The target is a TonB C-terminal domain-containing protein from Burkholderiales: MPSAGPASTAPATDGSTAPAAAAPPARIDLPSASAAYLSNPPPPYPPLSRRLGEQGKVVVRVRIEADGTASAAEVRTSSGFERLDQAALQTVLRWKYVPGKRNGVPEAMWYLIPIQFVLE

The starting binder is a nanobody: QVQLQESGGGLVQAGGSLRLSCAASGSDFSGGIMGWYRQAPGKQREFVAISFSGNEFYAGSVKGRFTISRDNAKNTVYLQMNSLEPEDTAVYYCNVETVDDDYWGQGTQVTVSA

Computed backbone of the complex, before any changes:
């Protein structure tokens, strides 16, 4: 028999529009790299980049696991210099993180991190 | 729908000050990177300052003269520009970056006369 019973007279079959009003939104706590106890050192300035006067900002997109480690990183916005970009990537992959959480439970999440290379 | 509204640009004499504002709406950007870039005529757009996770980052050319600040409750980022020089003349763009998307304002003109 087709599912043409009373519950199927409307196209909205699973009440997808109602659950958002009935349940509170999930609490999402973003990851963090900045807590002092993590002791995350900045990337070392590549020596050749320093000699060549290369500077810039790298934005890295990092996958932070529930245990606070990074499992993947990619350049979102290049500094314009591959050597600086690679230094940033290698560094953020070594950092420790406060993991993101969903409803208080640690969960893998992506996180953006800007890294600045400036010569004084 | 995300919108960025910039204000505070204008004409100022060298040595003067301006304060730029950029109000973001349509989402909560408290966890994002908010900041300012600028583009002078005939040049590429360049980084000026960003605010992220309670920290501020500056281009070397503006460090000590410009101060970025942020009010997460209002989704607004500010750029206080002091000791302005003619070389600071540019269109200043507000930028918000999130893990999924990158948003830009339309720009506000800053002109510094000698």
């Amino acid at each position: 028999m087709p599912s043409a019973g009373p519950a199927s007279t409307a196209p909205a079959t699973d009440g997808s529009t109602a659950p958002a009003a009935a349940a509170p939104p999930a609490r999402i706590d973003l990851p963090s790299a900045s807590a002092a106890y993590l002791s995350n050192p900045p990337p070392p300035y590549p020596p050749l980049s320093r000699r060549l006067g290369e500077q810039g900002k790298v934005v890295v997109r990092v996958r932070i696991e529930a245990d606070g480690t990074a499992s993947a990183a990619e350049v979102r916005t290049s500094s314009g210099f591959e050597r600086l970009d690679q230094a940033a990537l290698q560094t953020v992959l070594r950092w420790k993180y406060v993991p993101g959480k969903r409803n208080g439970v640690p969960e893998a999440m992506w996180y953006l991190i800007p890294i600045q290379f400036v010569l004084e | 729908q995300v919108q960025l509204q910039e204000s505070g640009g204008g004409l100022v004499q060298a040595g003067g000050s301006l304060r730029l504002s950029c109000a973001a709406s349509g989402s909560d950007f408290s966890g994002g990177i908010m900041g300012w870039y600028r583009q002078a005529p005939g040049k590429q757009r360049e980084f000026v300052a960003i605010s992220f996770s309670g920290n501020e980052f500056y281009a070397g050319s503006v460090k000590g003269r410009f101060t970025i600040s942020r009010d997460n409750a209002k989704n607004t980022v500010y750029l206080q520009m002091n000791s302005l020089e003619p070389e600071d003349t540019a269109v200043y763009y507000c930028n918000v970056e999130t893990v999924d998307d990158d948003y830009w304002g339309q720009g506000t003109q800053v002109t510094v006369s000698a």

The site lies mostly on the target's strands, combining Lys57, Arg61 and Arg76, polar Thr77 and Gln116, and the largely nonpolar Val59, Trp110, Tyr111, Leu112 and Pro114, with Leu30 in a loop. Residues are numbered sequentially along each chain, without an antibody numbering scheme. All structures here are models, and every effect on binding is predicted from them rather than measured.

The first round puts alanine in place of Ser53 and arginine in place of Asn55 in CDR2, and leucine in place of Thr98 in CDR3. Ser53 grazes the target's Ser34 and Tyr111, Asn55 has no lasting contact, and Thr98 makes a backbone hydrogen bond to Arg76. The variant outperforms the start in silico and becomes the current lead. Contacts hardly change, so they do not explain the gain.

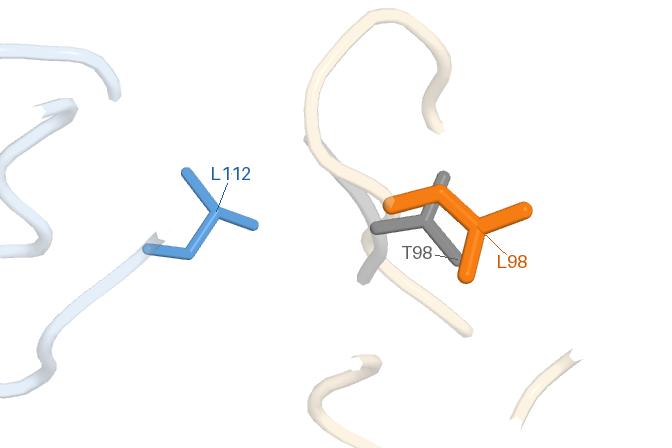
Leucine in place of Thr98 near the target's Leu112, with the old side chain gray, the new one orange and target residues blue. Only one of the repeated predictions is pictured each time, with dashes for its possible hydrogen bonds; the text follows the consensus of the predictions, so the two can differ.

Next come leucine in place of Phe57, asparagine in place of Tyr58 and leucine in place of Val99. Binder Phe57 rests on Pro114 and Gln116, Tyr58 makes a backbone hydrogen bond to Gln116, and Val99 makes such bonds to Arg61 and Arg76 while touching Trp110. The modelled interaction gets stronger, and all three are carried forward. The backbone bonds persist, Leu57 keeps Pro114, Leu99 also packs against Arg61, Tyr111 and Leu112, and binder Glu97 gains a salt bridge to Arg76. This round cannot separate their contributions.

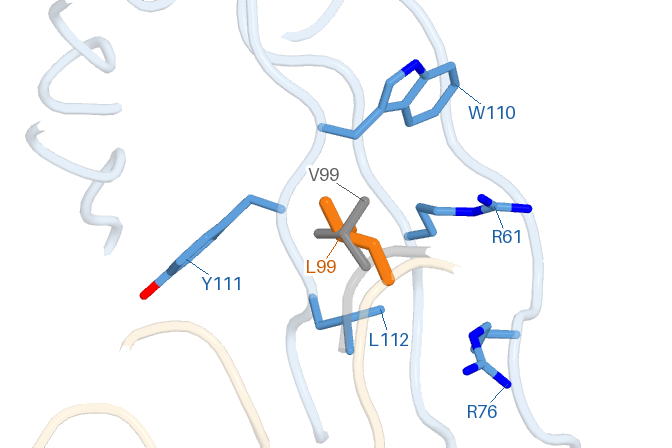
Leucine in place of Val99, with the target's Arg61, Arg76, Trp110, Tyr111 and Leu112.

Phenylalanine is then tried in place of Leu98, whose backbone bonds to Arg76. It ranks far lower than the current lead and yields no reliable pose. The rigid ring may fit poorly where a flexible leucine is accommodated.

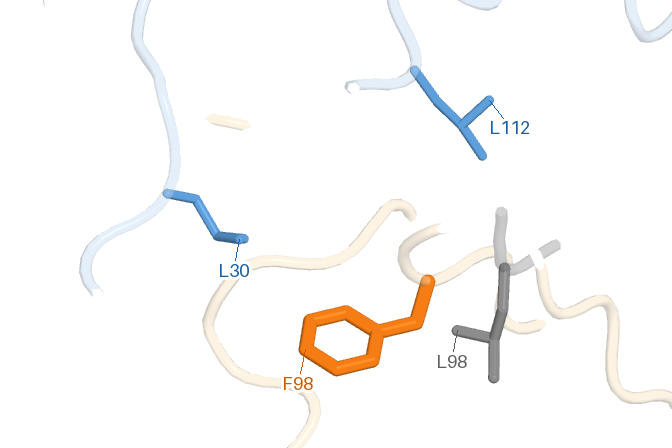
Phenylalanine in place of Leu98, with the target's Leu30 and Leu112.

Valine in place of binder Leu57 shortens a side chain lying on Pro114. This is expected to hurt, and leucine stays. Valine touches Gln116 instead, while Asn58 loses its backbone bond and Glu97 shifts its salt bridge from Arg76 to the target's Lys57. Leucine's reach may help seat CDR2.

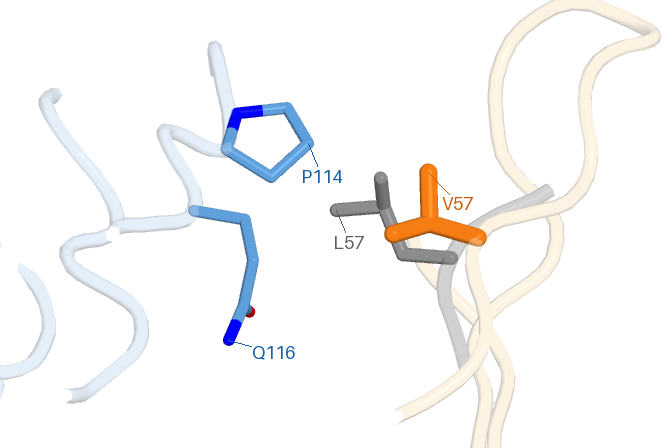
Valine in place of Leu57, with the target's Pro114 and Gln116.

The following round combines tyrosine in place of Phe52, alanine in place of Leu57 and arginine in place of Leu98. The first two old residues contact Pro114, and the third bonds to Arg76. The combination underperforms in silico. Tyr52 and Arg98 preserve those contacts, but Ala57 loses touch and Asn58's bond disappears again. Shortening position 57 is a plausible cause, though a positive charge near Arg76 could contribute.

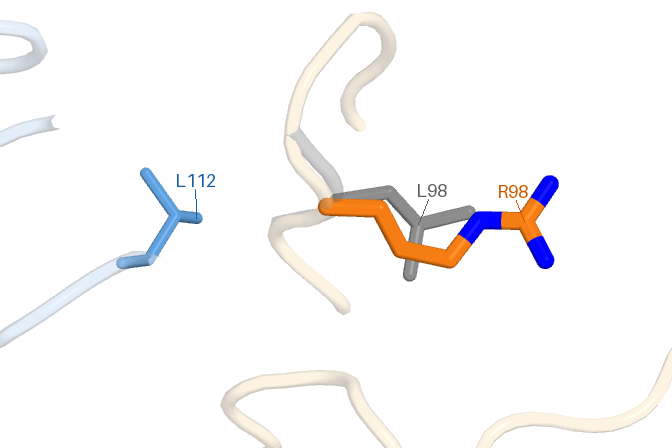
Arginine in place of Leu98, near the target's Leu112.

Valine now returns in place of Leu99, which packs against Arg61, Trp110, Tyr111 and Leu112. The reversion ranks higher and becomes the current lead. Valine keeps both backbone bonds and all that packing except Arg61, while Glu97 loses its bridge to Arg76. Fewer contacts can evidently rank better, perhaps because a β-branched residue suits an extended backbone. This also suggests that the second round's gain came from Leu57, Asn58 or both.

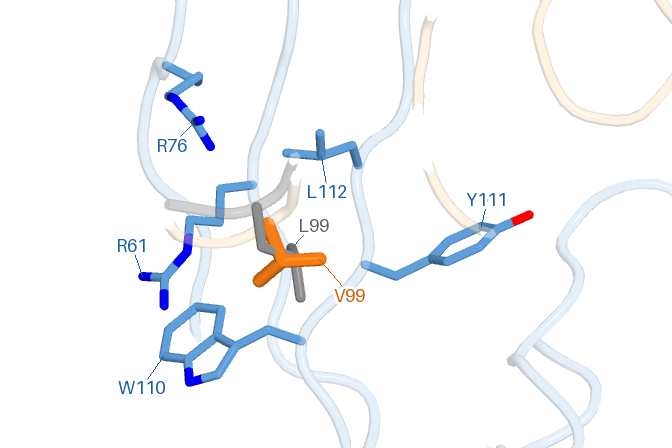
Valine in place of Leu99, with the target's Arg61, Arg76, Trp110, Tyr111 and Leu112.

Asparagine in place of Ser30 in CDR1 arrives with arginine in place of Ile50 and serine in place of Phe52 in CDR2. Binder Ser30 brushes the target's Leu30, Ile50 rests on the target's Lys57 and Pro114, and Phe52 covers Tyr111, Leu112 and Pro114. The set is predicted to diminish binding sharply, and the model cannot place it with confidence. Losing the ring and setting arginine beside a lysine are both possible causes.

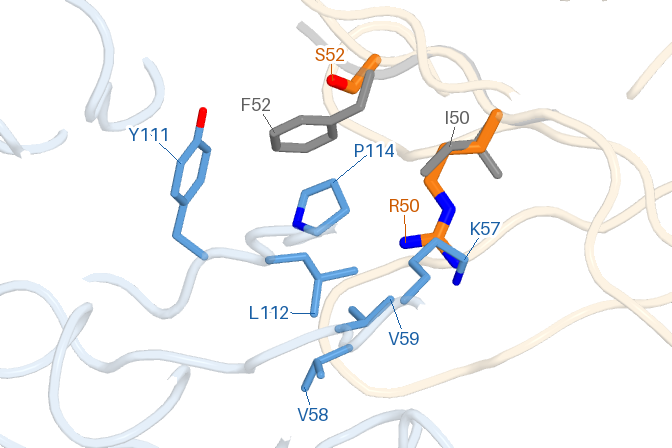
Arginine in place of Ile50 and serine in place of Phe52, laid onto the earlier pose near the target's Lys57, Tyr111, Leu112 and Pro114.

Histidine in place of Phe52 alters the same ring over Tyr111, Leu112 and Pro114, this time alone. It is predicted to boost binding and joins the current lead. His52 still packs against Tyr111 and Pro114 and adds a hydrogen bond to the backbone of Leu112. The likely advantage is a flat ring that can also satisfy an exposed polar group on the strand.

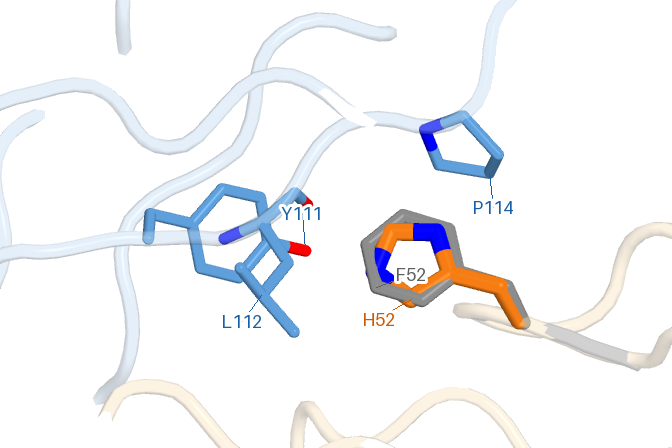
Histidine in place of Phe52, with the target's Tyr111, Leu112 and Pro114.

Another round brings methionine in place of Gly31, glutamine in place of His52 and histidine in place of Leu57. Gly31 in CDR1 skims the target's Leu30 and Tyr111, His52 bonds to Leu112, and Leu57 now touches Pro114 and Gln116. The variant ranks much lower, without a dependable pose. Glutamine can hydrogen-bond but lacks a ring, and methionine may crowd CDR1, though neither is tested alone.

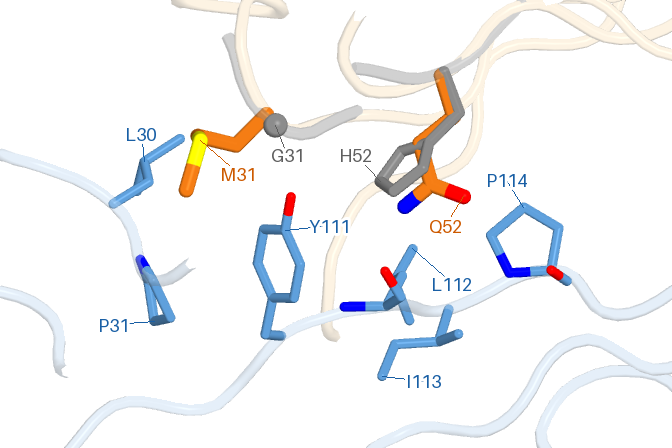
Methionine in place of Gly31 and glutamine in place of His52, laid onto the earlier pose near the target's Leu30, Tyr111, Leu112 and Pro114.

Leucine in place of Gly31 is paired with alanine in place of Ile33 and asparagine in place of Ile50. The glycine sits near Tyr111, Ile33 in CDR1 nestles against Val59, Leu112 and Pro114, and Ile50 shares Pro114. This is expected to hurt badly, and no convincing pose emerges. Removing both isoleucines probably strips away much of the nonpolar contact.

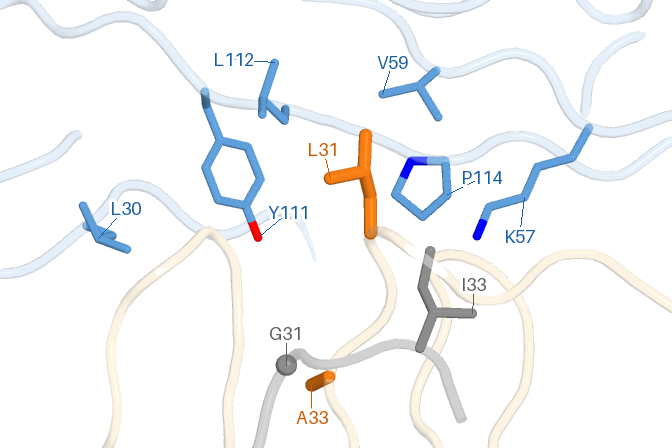
Alanine in place of Ile33 and leucine in place of Gly31, with the target's Leu30, Val59, Tyr111, Leu112 and Pro114.

Then come isoleucine in place of Gly31, glutamine in place of Ile50 and glycine in place of Asp102. Gly31 lightly touches the target's Leu30 and Tyr111, Ile50 lies on its Lys57 and Pro114, and Asp102 in CDR3 grazes Arg76. The modelled interaction gets much weaker. Gln50 gains a hydrogen bond to Lys57, but His52 loses its bond to Leu112, and both His52 and Val99 leave Tyr111. Bulk at position 31 may be displacing its neighbours.

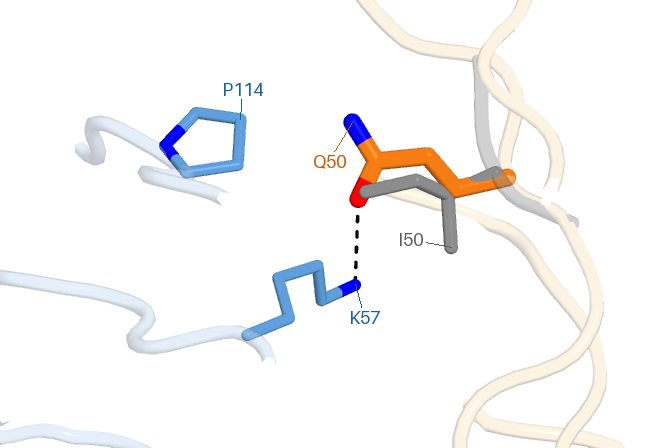
Glutamine in place of Ile50, with the target's Lys57 and Pro114.

The next variant has tyrosine in place of Ile33, arginine in place of Leu98 and proline in place of Val99. Ile33 sits against Val59, Leu112 and Pro114, while the CDR3 pair makes backbone bonds to Arg76 and, for Val99, Arg61. It underperforms heavily in silico, and its placement is uncertain. Proline has no backbone NH to donate, and tyrosine may be too large for isoleucine's space.

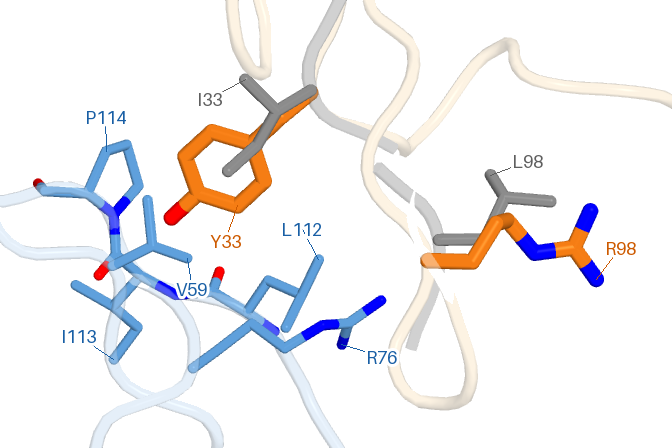
Tyrosine in place of Ile33 and arginine in place of Leu98, laid onto the earlier pose near the target's Val59, Arg76, Leu112 and Pro114.

Leucine in place of Ile50 and isoleucine in place of Leu98 accompany phenylalanine in place of Asp100. Ile50 contacts the target's Lys57 and Pro114, Leu98 bonds to Arg76, and Asp100 in CDR3 now forms a salt bridge with Arg61. The result ranks far lower. Both isomers keep their contacts, whereas Phe100 trades the bridge for packing against Arg61 and Trp110. The lost charge pair is a reasonable suspect, although altered branching could matter too.

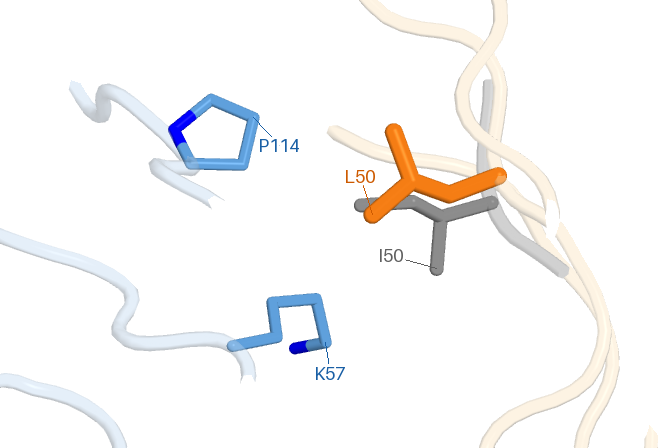
Leucine in place of Ile50, with the target's Lys57 and Pro114.

Phenylalanine in place of His52, tyrosine in place of Leu57 and serine in place of Val99 follow. The old residues bond to Leu112, rest on Pro114 and Gln116, and pack against Trp110 and Tyr111, respectively. Binding is predicted to diminish greatly, with no trustworthy pose. Earlier leads accommodate Phe52, so suspicion falls more on Tyr57 and on small, polar Ser99.

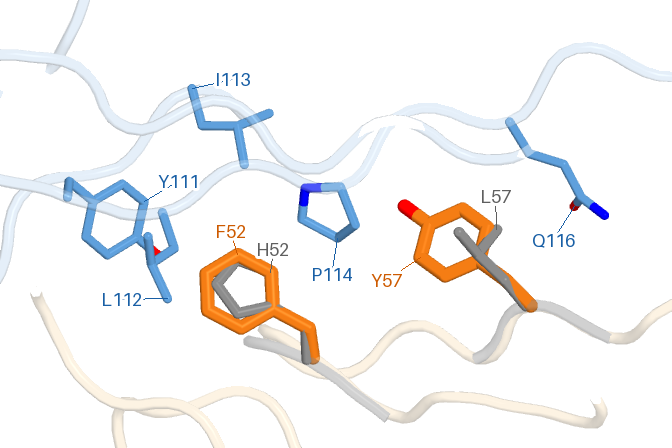
Phenylalanine in place of His52 and tyrosine in place of Leu57, laid onto the earlier pose near the target's Tyr111, Leu112, Pro114 and Gln116.

Alanine in place of Val99 trims the side chain touching Trp110 and Tyr111. The modelled interaction becomes far weaker. The backbone bonds survive, but position 99 no longer reaches Tyr111, and Glu97 loses its hydrogen bond to Thr77. With leucine also ranking below valine, this spot seems to need a particular size and shape.

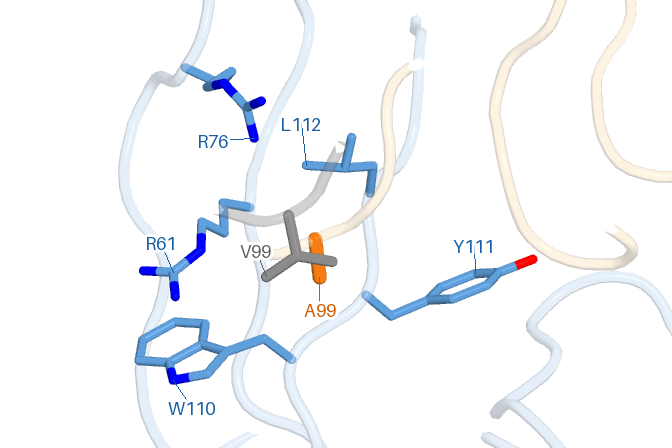
Alanine in place of Val99, with the target's Arg61, Arg76, Trp110, Tyr111 and Leu112.

A further round uses tryptophan in place of Ile50, valine in place of Leu98 and glutamate in place of Asp101. Ile50 lies on the target's Lys57 and Pro114, and the other two make backbone bonds to Arg76. These changes are expected to hurt considerably. Trp50 adds a hydrogen bond to Gln116, yet Asn58 loses its own, and framework Phe47 parts from Lys57. The large indole may push this edge out of position.

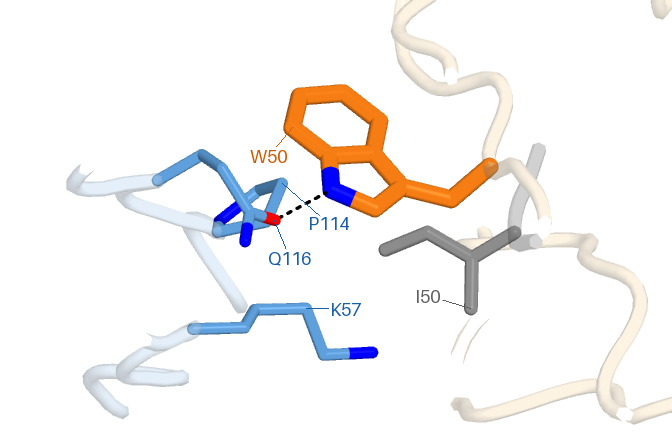
Tryptophan in place of Ile50, with the target's Lys57, Pro114 and Gln116.

Serine in place of Ile33 changes only the residue against Val59, Leu112 and Pro114. It ranks far below the current lead, and the model finds no credible pose. A short hydroxyl side chain presumably leaves this hydrophobic patch uncovered.

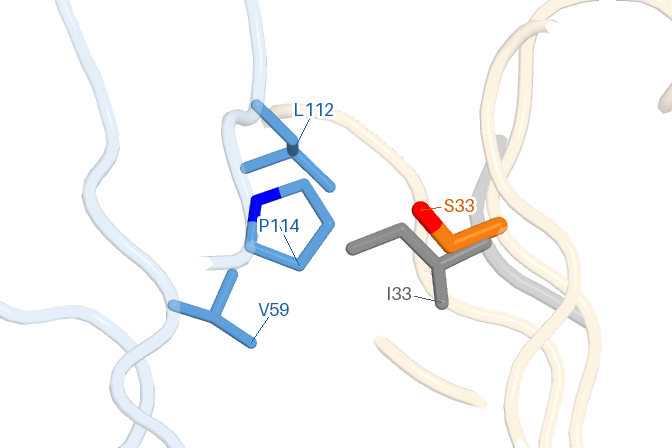
Serine in place of Ile33, laid onto the earlier pose near the target's Val59, Leu112 and Pro114.

Phenylalanine is retried in place of Leu98, still bonded to Arg76, now alongside His52 and Val99. Again it underperforms by a wide margin in silico. The bond to Arg76 holds, but Val99 loses its backbone bond to Arg61, suggesting that the ring distorts CDR3.

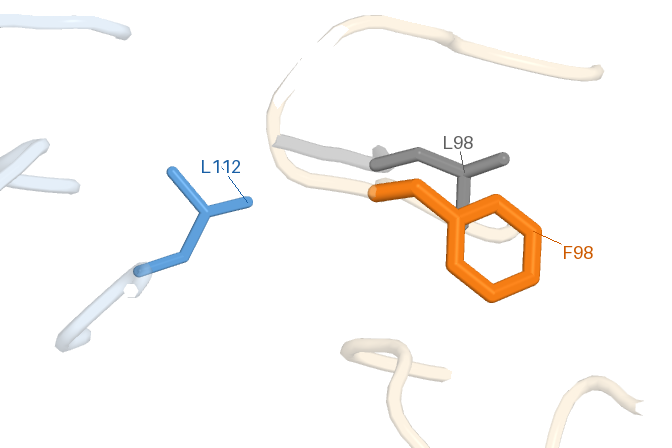
Phenylalanine in place of Leu98, near the target's Leu112.

The best design overall is the lead from the eighth round, carrying His52, Ala53, Arg55, Leu57, Asn58 and Leu98. It ranks far higher than the start, and its predicted interface is confident: QVQLQESGGGLVQAGGSLRLSCAASGSDFSGGIMGWYRQAPGKQREFVAISHAGRELNAGSVKGRFTISRDNAKNTVYLQMNSLEPEDTAVYYCNVELVDDDYWGQGTQVTVSA

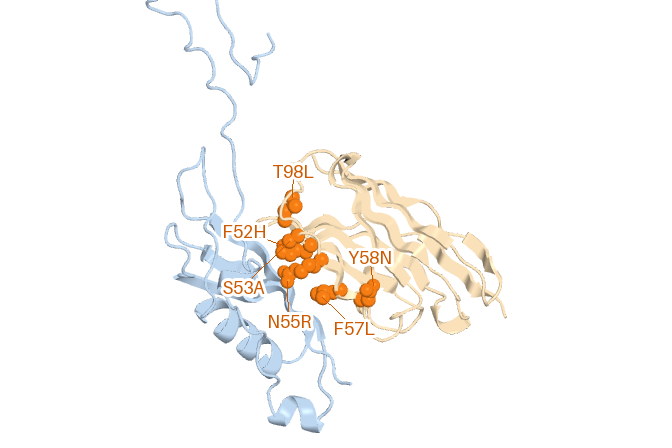
The whole final complex, with the target pale blue, the binder pale orange and the side chains that differ from the start as orange spheres.

The predictions favor a binder that covers the target's Val59, Leu112 and Pro114 with a branched hydrophobic residue, Ile33. Beside it, Ile50 and Leu57 share Pro114, framework Tyr37 and Phe47 engage the target's Lys57, and Asn58 makes a backbone bond to Gln116. Position 52 does best with histidine, which both packs and bonds to the strand.

In CDR3, the models favor backbone bonds to Arg61 and Arg76, leucine at 98 and valine at 99 against Trp110 and Tyr111. The best design also has Glu97 bonded to Thr77 and Asp100 paired with Arg61. Shrinking residues 33, 57 or 99, or putting phenylalanine at 98, is predicted to weaken binding. Enlarging Gly31 and replacing Ile50 also look unfavorable, though both are seen only alongside other changes.